Antibody Fv variants against a cyanobacterial peptide ABC transporter substrate-binding protein

The target was a peptide ABC transporter substrate-binding protein from Cyanobacteriota, possibly a single domain of it. Every structure and binding outcome described here was predicted computationally, and none was measured.

Target sequence: MAKDCLIEPLNDTQPDSDPTDDRENREPVRIMVVGSRQGITTVVNWLVRLGFAQMADWSDLQRAPNTGQWMRVLTKWLHKN

Starting Fv: VH: DVQLQESGPSLVKPSQTLSLTCSVTGDSVTSGLWSWIRKFPGNRLEYMGYVDSDGLTAYNPSLKSRISITRDTSKNQYYLDLNSVTTEDTATYYCANMDKFYWGQGTLVTVSA VL: DIVLTQSPATLSVTPGNSVSLSCRASQSVYKNLHWYQQKSHESPRLLIKYATTLASGIPSRFSGSGSGTDFTLSINSVETEDFGMYFCQQDFTENFTFGGGTKLEIK

Predicted structure:
């Protein structure tokens, strides 16, 4: 049956109408680009140019777990089916 | 056996460029994060920046307008240039590899008229 | 910038006693935190890498603990050669930073 909705930024589950934004009906998906600093920059720029994300949506460069590599992380909030 | 050796002037006049060389033996400057660090009077350490294995740099934002780190892979050396120095740049300068944790012996640079 | 705050600034100890030195990061650095010792007129000497891993050649009386924002360097049964400066350093982000240091001195 219908899932509970979370309102953005506490907006707005409308009781008797279609929800337009439902935080409880979303899940985070994290995309990690791991590699050299140059390689990460190339891929992130490519994804921004394709309109997949904005540059500001990406984390700053940070160390990847258990490697000498770098990473940037993007979180996409996807609607559950 | 890896050794890092700083060389350059021990005295620099204000407004000039401080230029130092790090000579590396026993490892390649194309491998790792080849860094410059300085210690001020009073035992405060400041990370200045590095050049990485791809030849890309990252700099301390407080120095970004004045600093340049470069390398010469054929000589297995990397370099610090710090422009427009003042007496506040007086410090002991170290070269170091910060992912393998090798350190040079340090060289004192005094900035004085 | 990630600020590393070390405390205390000075720690006086009688040899044979044990001490703990604190390093706090302004944001999580996970385990990307390293500890160094620096004696007068010497280069920094790595003690602990990645928060908890003892560096090669370092006596087992040194140990590190913590992750995220709170880190501790412990020295069991301090010896006279242990007096000097201790620094923490993070390499989680591109702008590596050092703590302000803790001076370990004889009581």

Numbering is sequential along each chain. Binder residues carry a VH or VL prefix, and unprefixed residues belong to the target. The site comprised helical R37 and Q38, strand residues Q62, R63, A64, G68 and W70, and loop residues S36, L61 and P65.

In the starting model, R37 formed salt bridges with VH D52 and VL E94, hydrogen-bonded to the backbone of VH L56 and VH T57, and lay against VH Y50. R63 formed a salt bridge with VL D91 and hydrogen bonds with the backbone of VL D91 and VL F92. Each variant was built on and compared with the incumbent, the best design up to that point.

1. VH L33I + VL F92W was predicted to bind more weakly than the starting design. VH L33 in CDR-H1 had only grazed R63, while VL F92 in CDR-L3 had rested on Q62. The variant could not be placed reliably, so neither the earlier branching of isoleucine nor the bulk of tryptophan could be singled out.

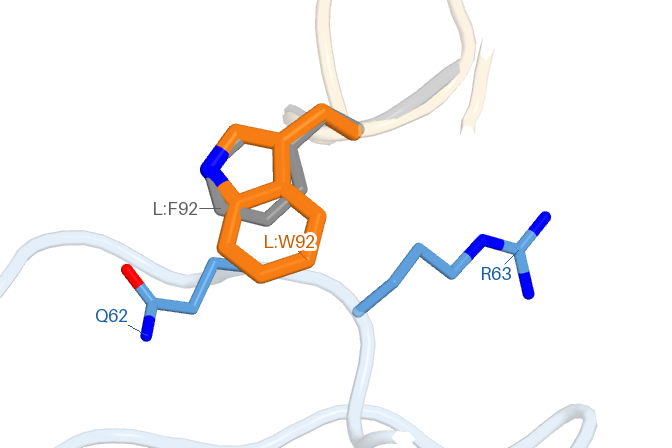
VL F92W overlaid near Q62 and R63, with the old side chain gray, the new one orange and target residues blue, as in all close-ups. Only one of the repeated predictions is pictured each time, with dashes for its possible hydrogen bonds; only those that persist from model to model count as bonds in the text.

2. VH L56Q + VL F92S + VL E94L was predicted to be roughly neutral and was not retained. VH L56 in CDR-H2 had covered R37 and Q38, and VL E94 in CDR-L3 had contacted L61 and W70 besides pairing with R37. Removing that charge and the VL F92 ring might have been expected to cost more. With the variant's binding mode uncertain, the result went unexplained.

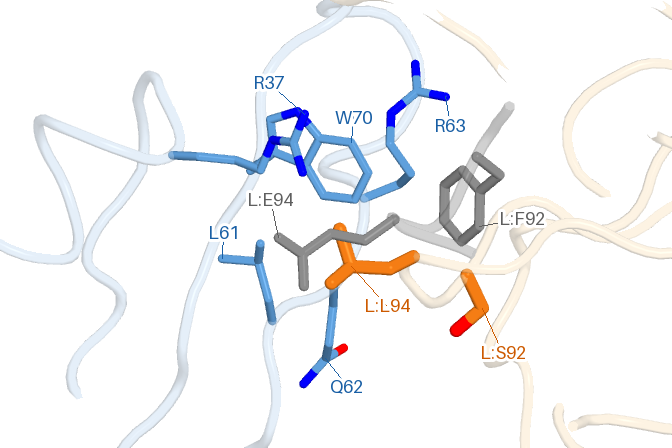
VL E94L and VL F92S with R37, L61, Q62, R63 and W70.

3. Predicted affinity was lower for VL F92W + VL E94F. Phenylalanine could not reproduce the salt bridge to R37, and two enlarged side chains may have crowded CDR-L3 against L61 and Q62. No dependable model of the complex was available to check either inference.

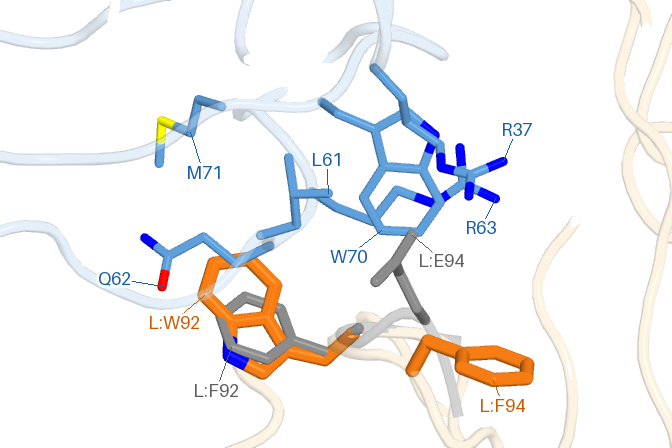
VL F92W and VL E94F overlaid near R37, L61, Q62, R63 and W70.

4. VH A58Y + VL E94D scored below the incumbent. VH A58 in CDR-H2 had sat at the edge of R37, where a tyrosine might not fit. Aspartate kept the charge of VL E94 but shortened its reach toward the same arginine. The new contacts were unresolved, and either mutation could have been responsible.

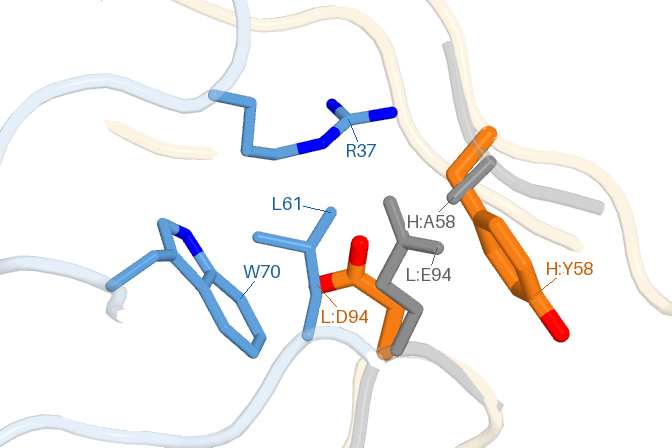
VL E94D and VH A58Y overlaid near R37, L61 and W70.

5. VH L33Q alone was predicted to be deleterious. It replaced the leucine bordering R63 with a polar amide and left no well-defined binding mode. This suggested that the position preferred a nonpolar side chain.

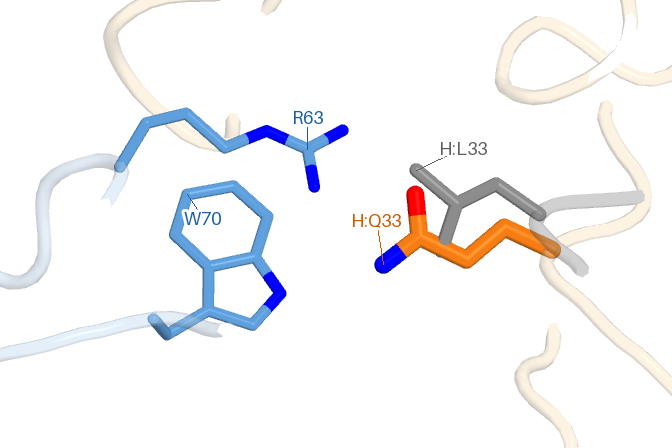
VH L33Q overlaid near R63 and W70.

6. VH Y50W + VH T57W + VL E94M was predicted to bind more weakly. All three original residues had engaged R37, through ring packing, a backbone hydrogen bond and a salt bridge, respectively. Two tryptophans in CDR-H2 and a lost negative charge plausibly disrupted that arrangement, although the complex was too uncertain to show it.

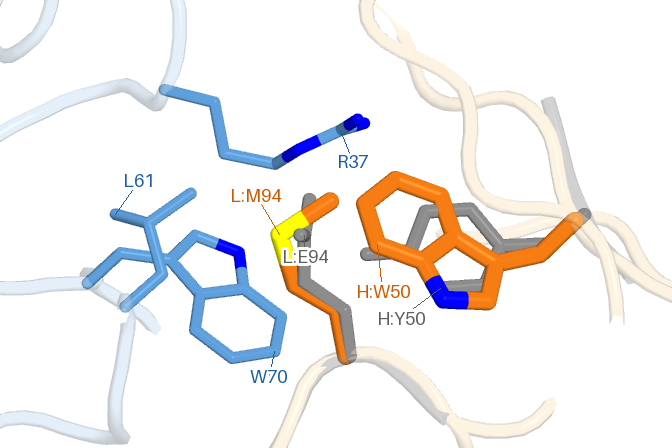
VL E94M and VH Y50W overlaid near R37, L61 and W70.

7. The single mutation VH A58E lowered predicted affinity. An acid beside R37 might seem complementary, but that arginine already had two acidic partners. No reliable placement emerged. Together with variant 4, the result hinted that there was little room for more than alanine.

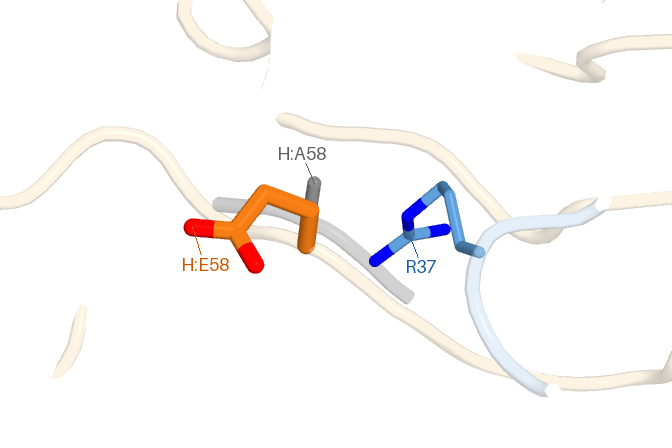
VH A58E overlaid near R37.

8. VH L33W + VH S53G + VL Y30N was predicted to bind more tightly and became the incumbent. Where leucine had scarcely reached R63, VH W33 packed against both R63 and W70, offering a broad ring face suited to arginine and aromatic neighbors. VH position 53 in CDR-H2 made no persistent contact before or after, and VL N30 in CDR-L1 gained only a marginal one with E8. Elsewhere, VL Y50 in CDR-L2 now hydrogen-bonded to R63, VL F96 in CDR-L3 met W70, and VL E94 added packing against R37. The tryptophan was the likeliest contributor, but it was not tested alone.

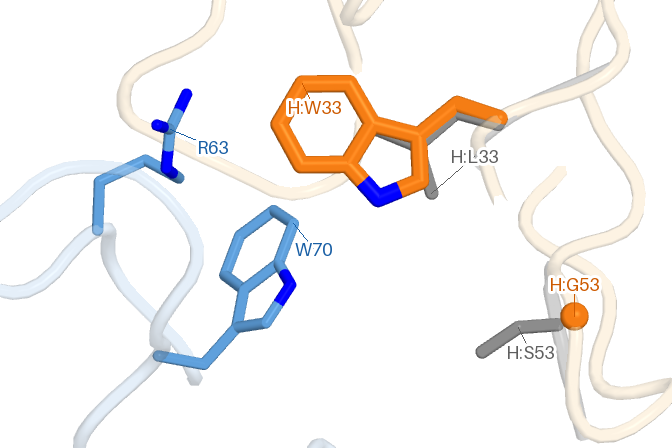
VH L33W and VH S53G overlaid near R63 and W70.

9. Predicted affinity was far lower for VH Y50N + VH D52A + VL Y50H. These mutations removed the ring against R37, one of its salt bridges, and the hydroxyl-bearing side chain that had bonded to R63. The Fv no longer had a credible docked position, probably because its hold on both arginines was weakened at once.

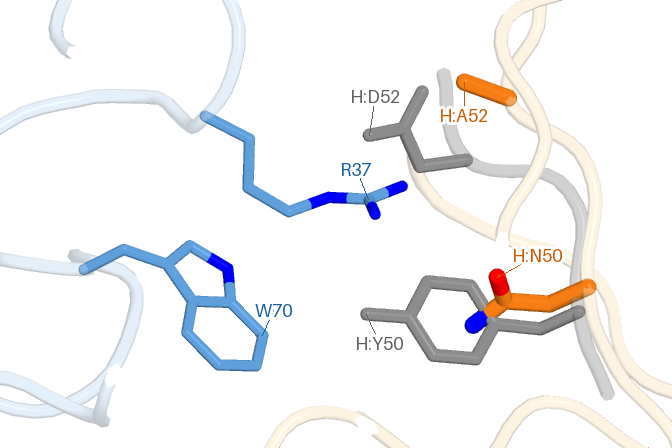
VH Y50N and VH D52A overlaid near R37 and W70.

10. VL N30R + VL N32E + VL F96Y scored below the incumbent. In CDR-L1, VL R30 hydrogen-bonded to the R63 backbone, and VL E32 added a salt bridge where asparagine had simply packed against R63. However, VL Y96 kept little contact with W70, and the Fv shifted. VH W33 left R63, while R37 lost its bonds to VH D52 and the VH L56 backbone. VL E94 gained a backbone hydrogen bond with L61 but approached the like-charged D60. The new polar contacts apparently did not repay these costs.

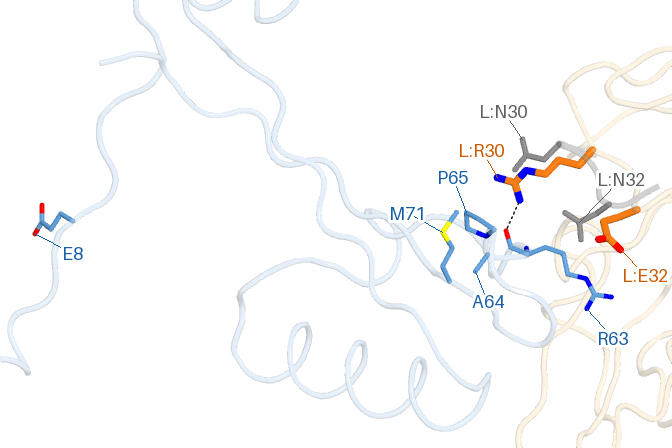
VL N30R and VL N32E with E8, R63, A64, P65 and M71.

11. VL N32Q was predicted to be deleterious. The longer amide still lay against R63, but the hydrogen bond from VL Y50 to R63 and the contact between VL F96 and W70 disappeared. The extra methylene seemed to disturb its surroundings without adding a partner.

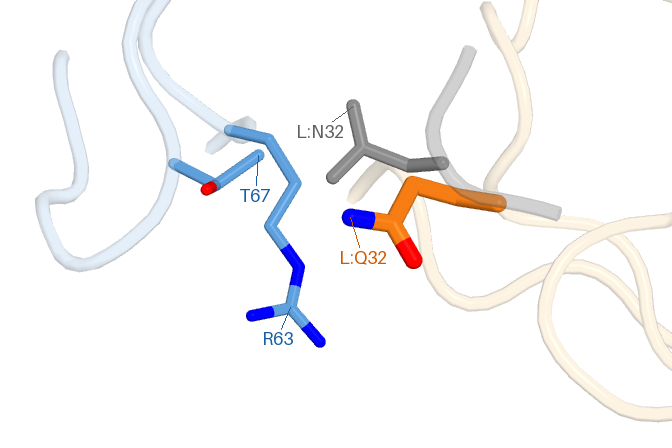
VL N32Q with R63 and T67.

12. VH Y50F raised predicted affinity and was carried forward. The ring packed against R37 as before, so the contacts did not explain the gain. One possibility was that the tyrosine hydroxyl had been partly buried without a good hydrogen-bonding partner.

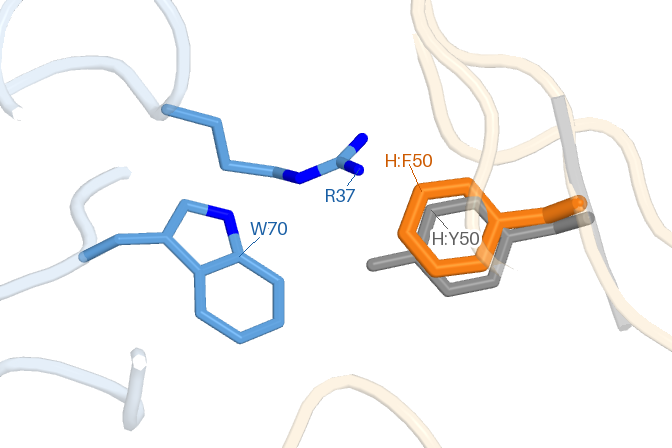
VH Y50F with R37 and W70.

13. VL N30L + VL N32F was predicted to be beneficial and replaced the incumbent. VL position 30 exchanged its contact with E8 for one with P65. VL F32 kept the contact with R63 and extended over A64, P65 and G68. These small, largely nonpolar residues plausibly suited a leucine and a flat ring better than two amides, though the individual contributions were not separated.

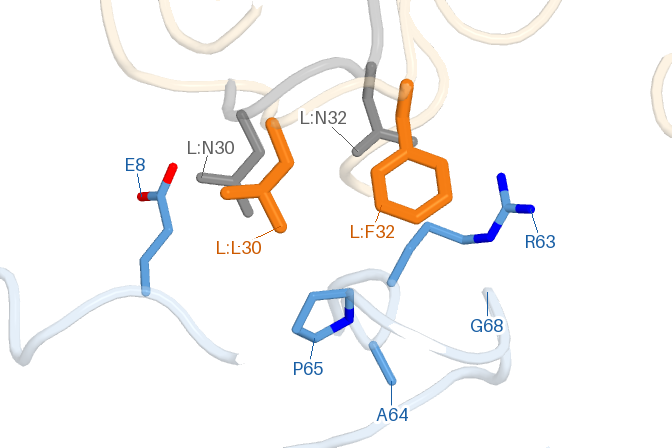
VL N32F and VL N30L with E8, R63, A64, P65 and G68.

14. With VL F32W, predicted affinity was lower. The indole still met R63 and G68 but lost A64 and P65, and VL Y50 no longer hydrogen-bonded to R63. The larger ring apparently fitted this surface less well than phenylalanine.

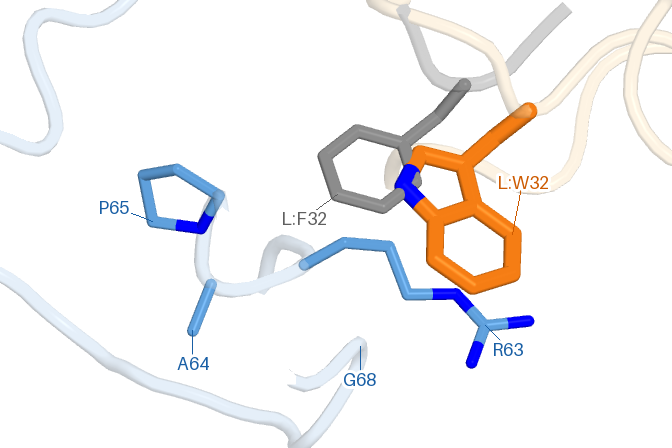
VL F32W with R63, A64, P65 and G68.

15. VH F50Y + VL E94Y + VL F96W was predicted to bind far more weakly. It reversed the favorable mutation of variant 12, removed a salt bridge to R37 and enlarged the ring against W70. Lost charge pairing and crowding were both plausible causes, but no trustworthy arrangement was obtained to distinguish them.

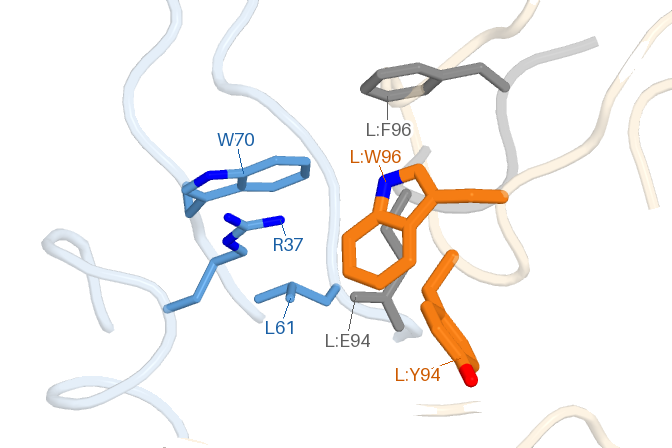
VL E94Y and VL F96W overlaid near R37, L61 and W70.

16. VL F92R scored below the incumbent. Arginine kept the backbone hydrogen bond with R63, bonded to Q62 and the E8 backbone, and touched L10. It gave up the ring's packing against Q62 and R63, however, and brought a positive charge near R63. These costs may have outweighed the added hydrogen bonds.

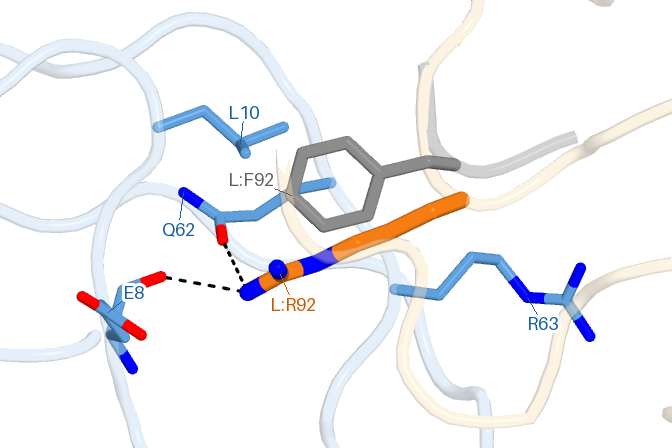
VL F92R with E8, L10, Q62 and R63.

The best design overall was variant 13, which carried VH L33W + VH Y50F + VH S53G and VL Y30L + VL N32F. It was predicted to bind far more tightly than the starting Fv, and its interface was modelled with confidence.

Final Fv: VH: DVQLQESGPSLVKPSQTLSLTCSVTGDSVTSGWWSWIRKFPGNRLEYMGFVDGDGLTAYNPSLKSRISITRDTSKNQYYLDLNSVTTEDTATYYCANMDKFYWGQGTLVTVSA VL: DIVLTQSPATLSVTPGNSVSLSCRASQSVLKFLHWYQQKSHESPRLLIKYATTLASGIPSRFSGSGSGTDFTLSINSVETEDFGMYFCQQDFTENFTFGGGTKLEIK

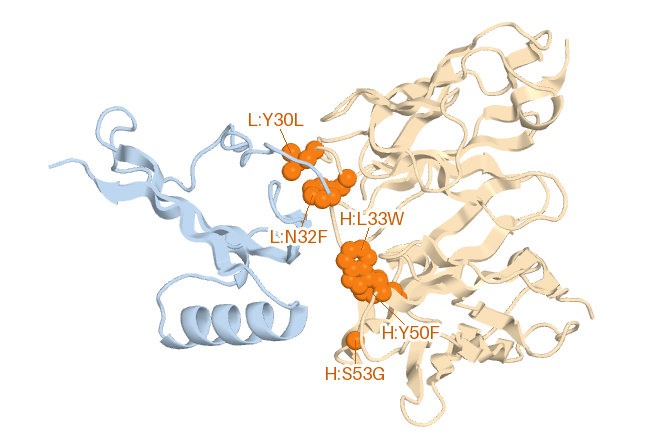
The final complex, with the target pale blue, the binder pale orange and side chains that differ from the start as orange spheres.

The predictions favored a binder that held both target arginines with acids, backbone hydrogen bonds and rings. At R37, this meant acidic VH D52 and VL E94, the backbone of VH L56 and VH T57, and a phenylalanine at VH position 50. At R63, it meant acidic VL D91, hydrogen-bonding VL Y50 and aromatic VH W33, VL F32 and VL F92. Nonpolar side chains covered the adjacent surface, with VH W33 and VL F96 on W70, and VL L30 and VL F32 around P65.

The predictions disfavored glutamine at VH position 33, glutamate at VH position 58, glutamine or tryptophan at VL position 32, and arginine at VL position 92. Replacing VL E94 never improved predicted affinity, although it was always changed alongside other residues. Overall, the models favored keeping the existing salt bridges and adding well-fitted nonpolar packing over introducing further charges.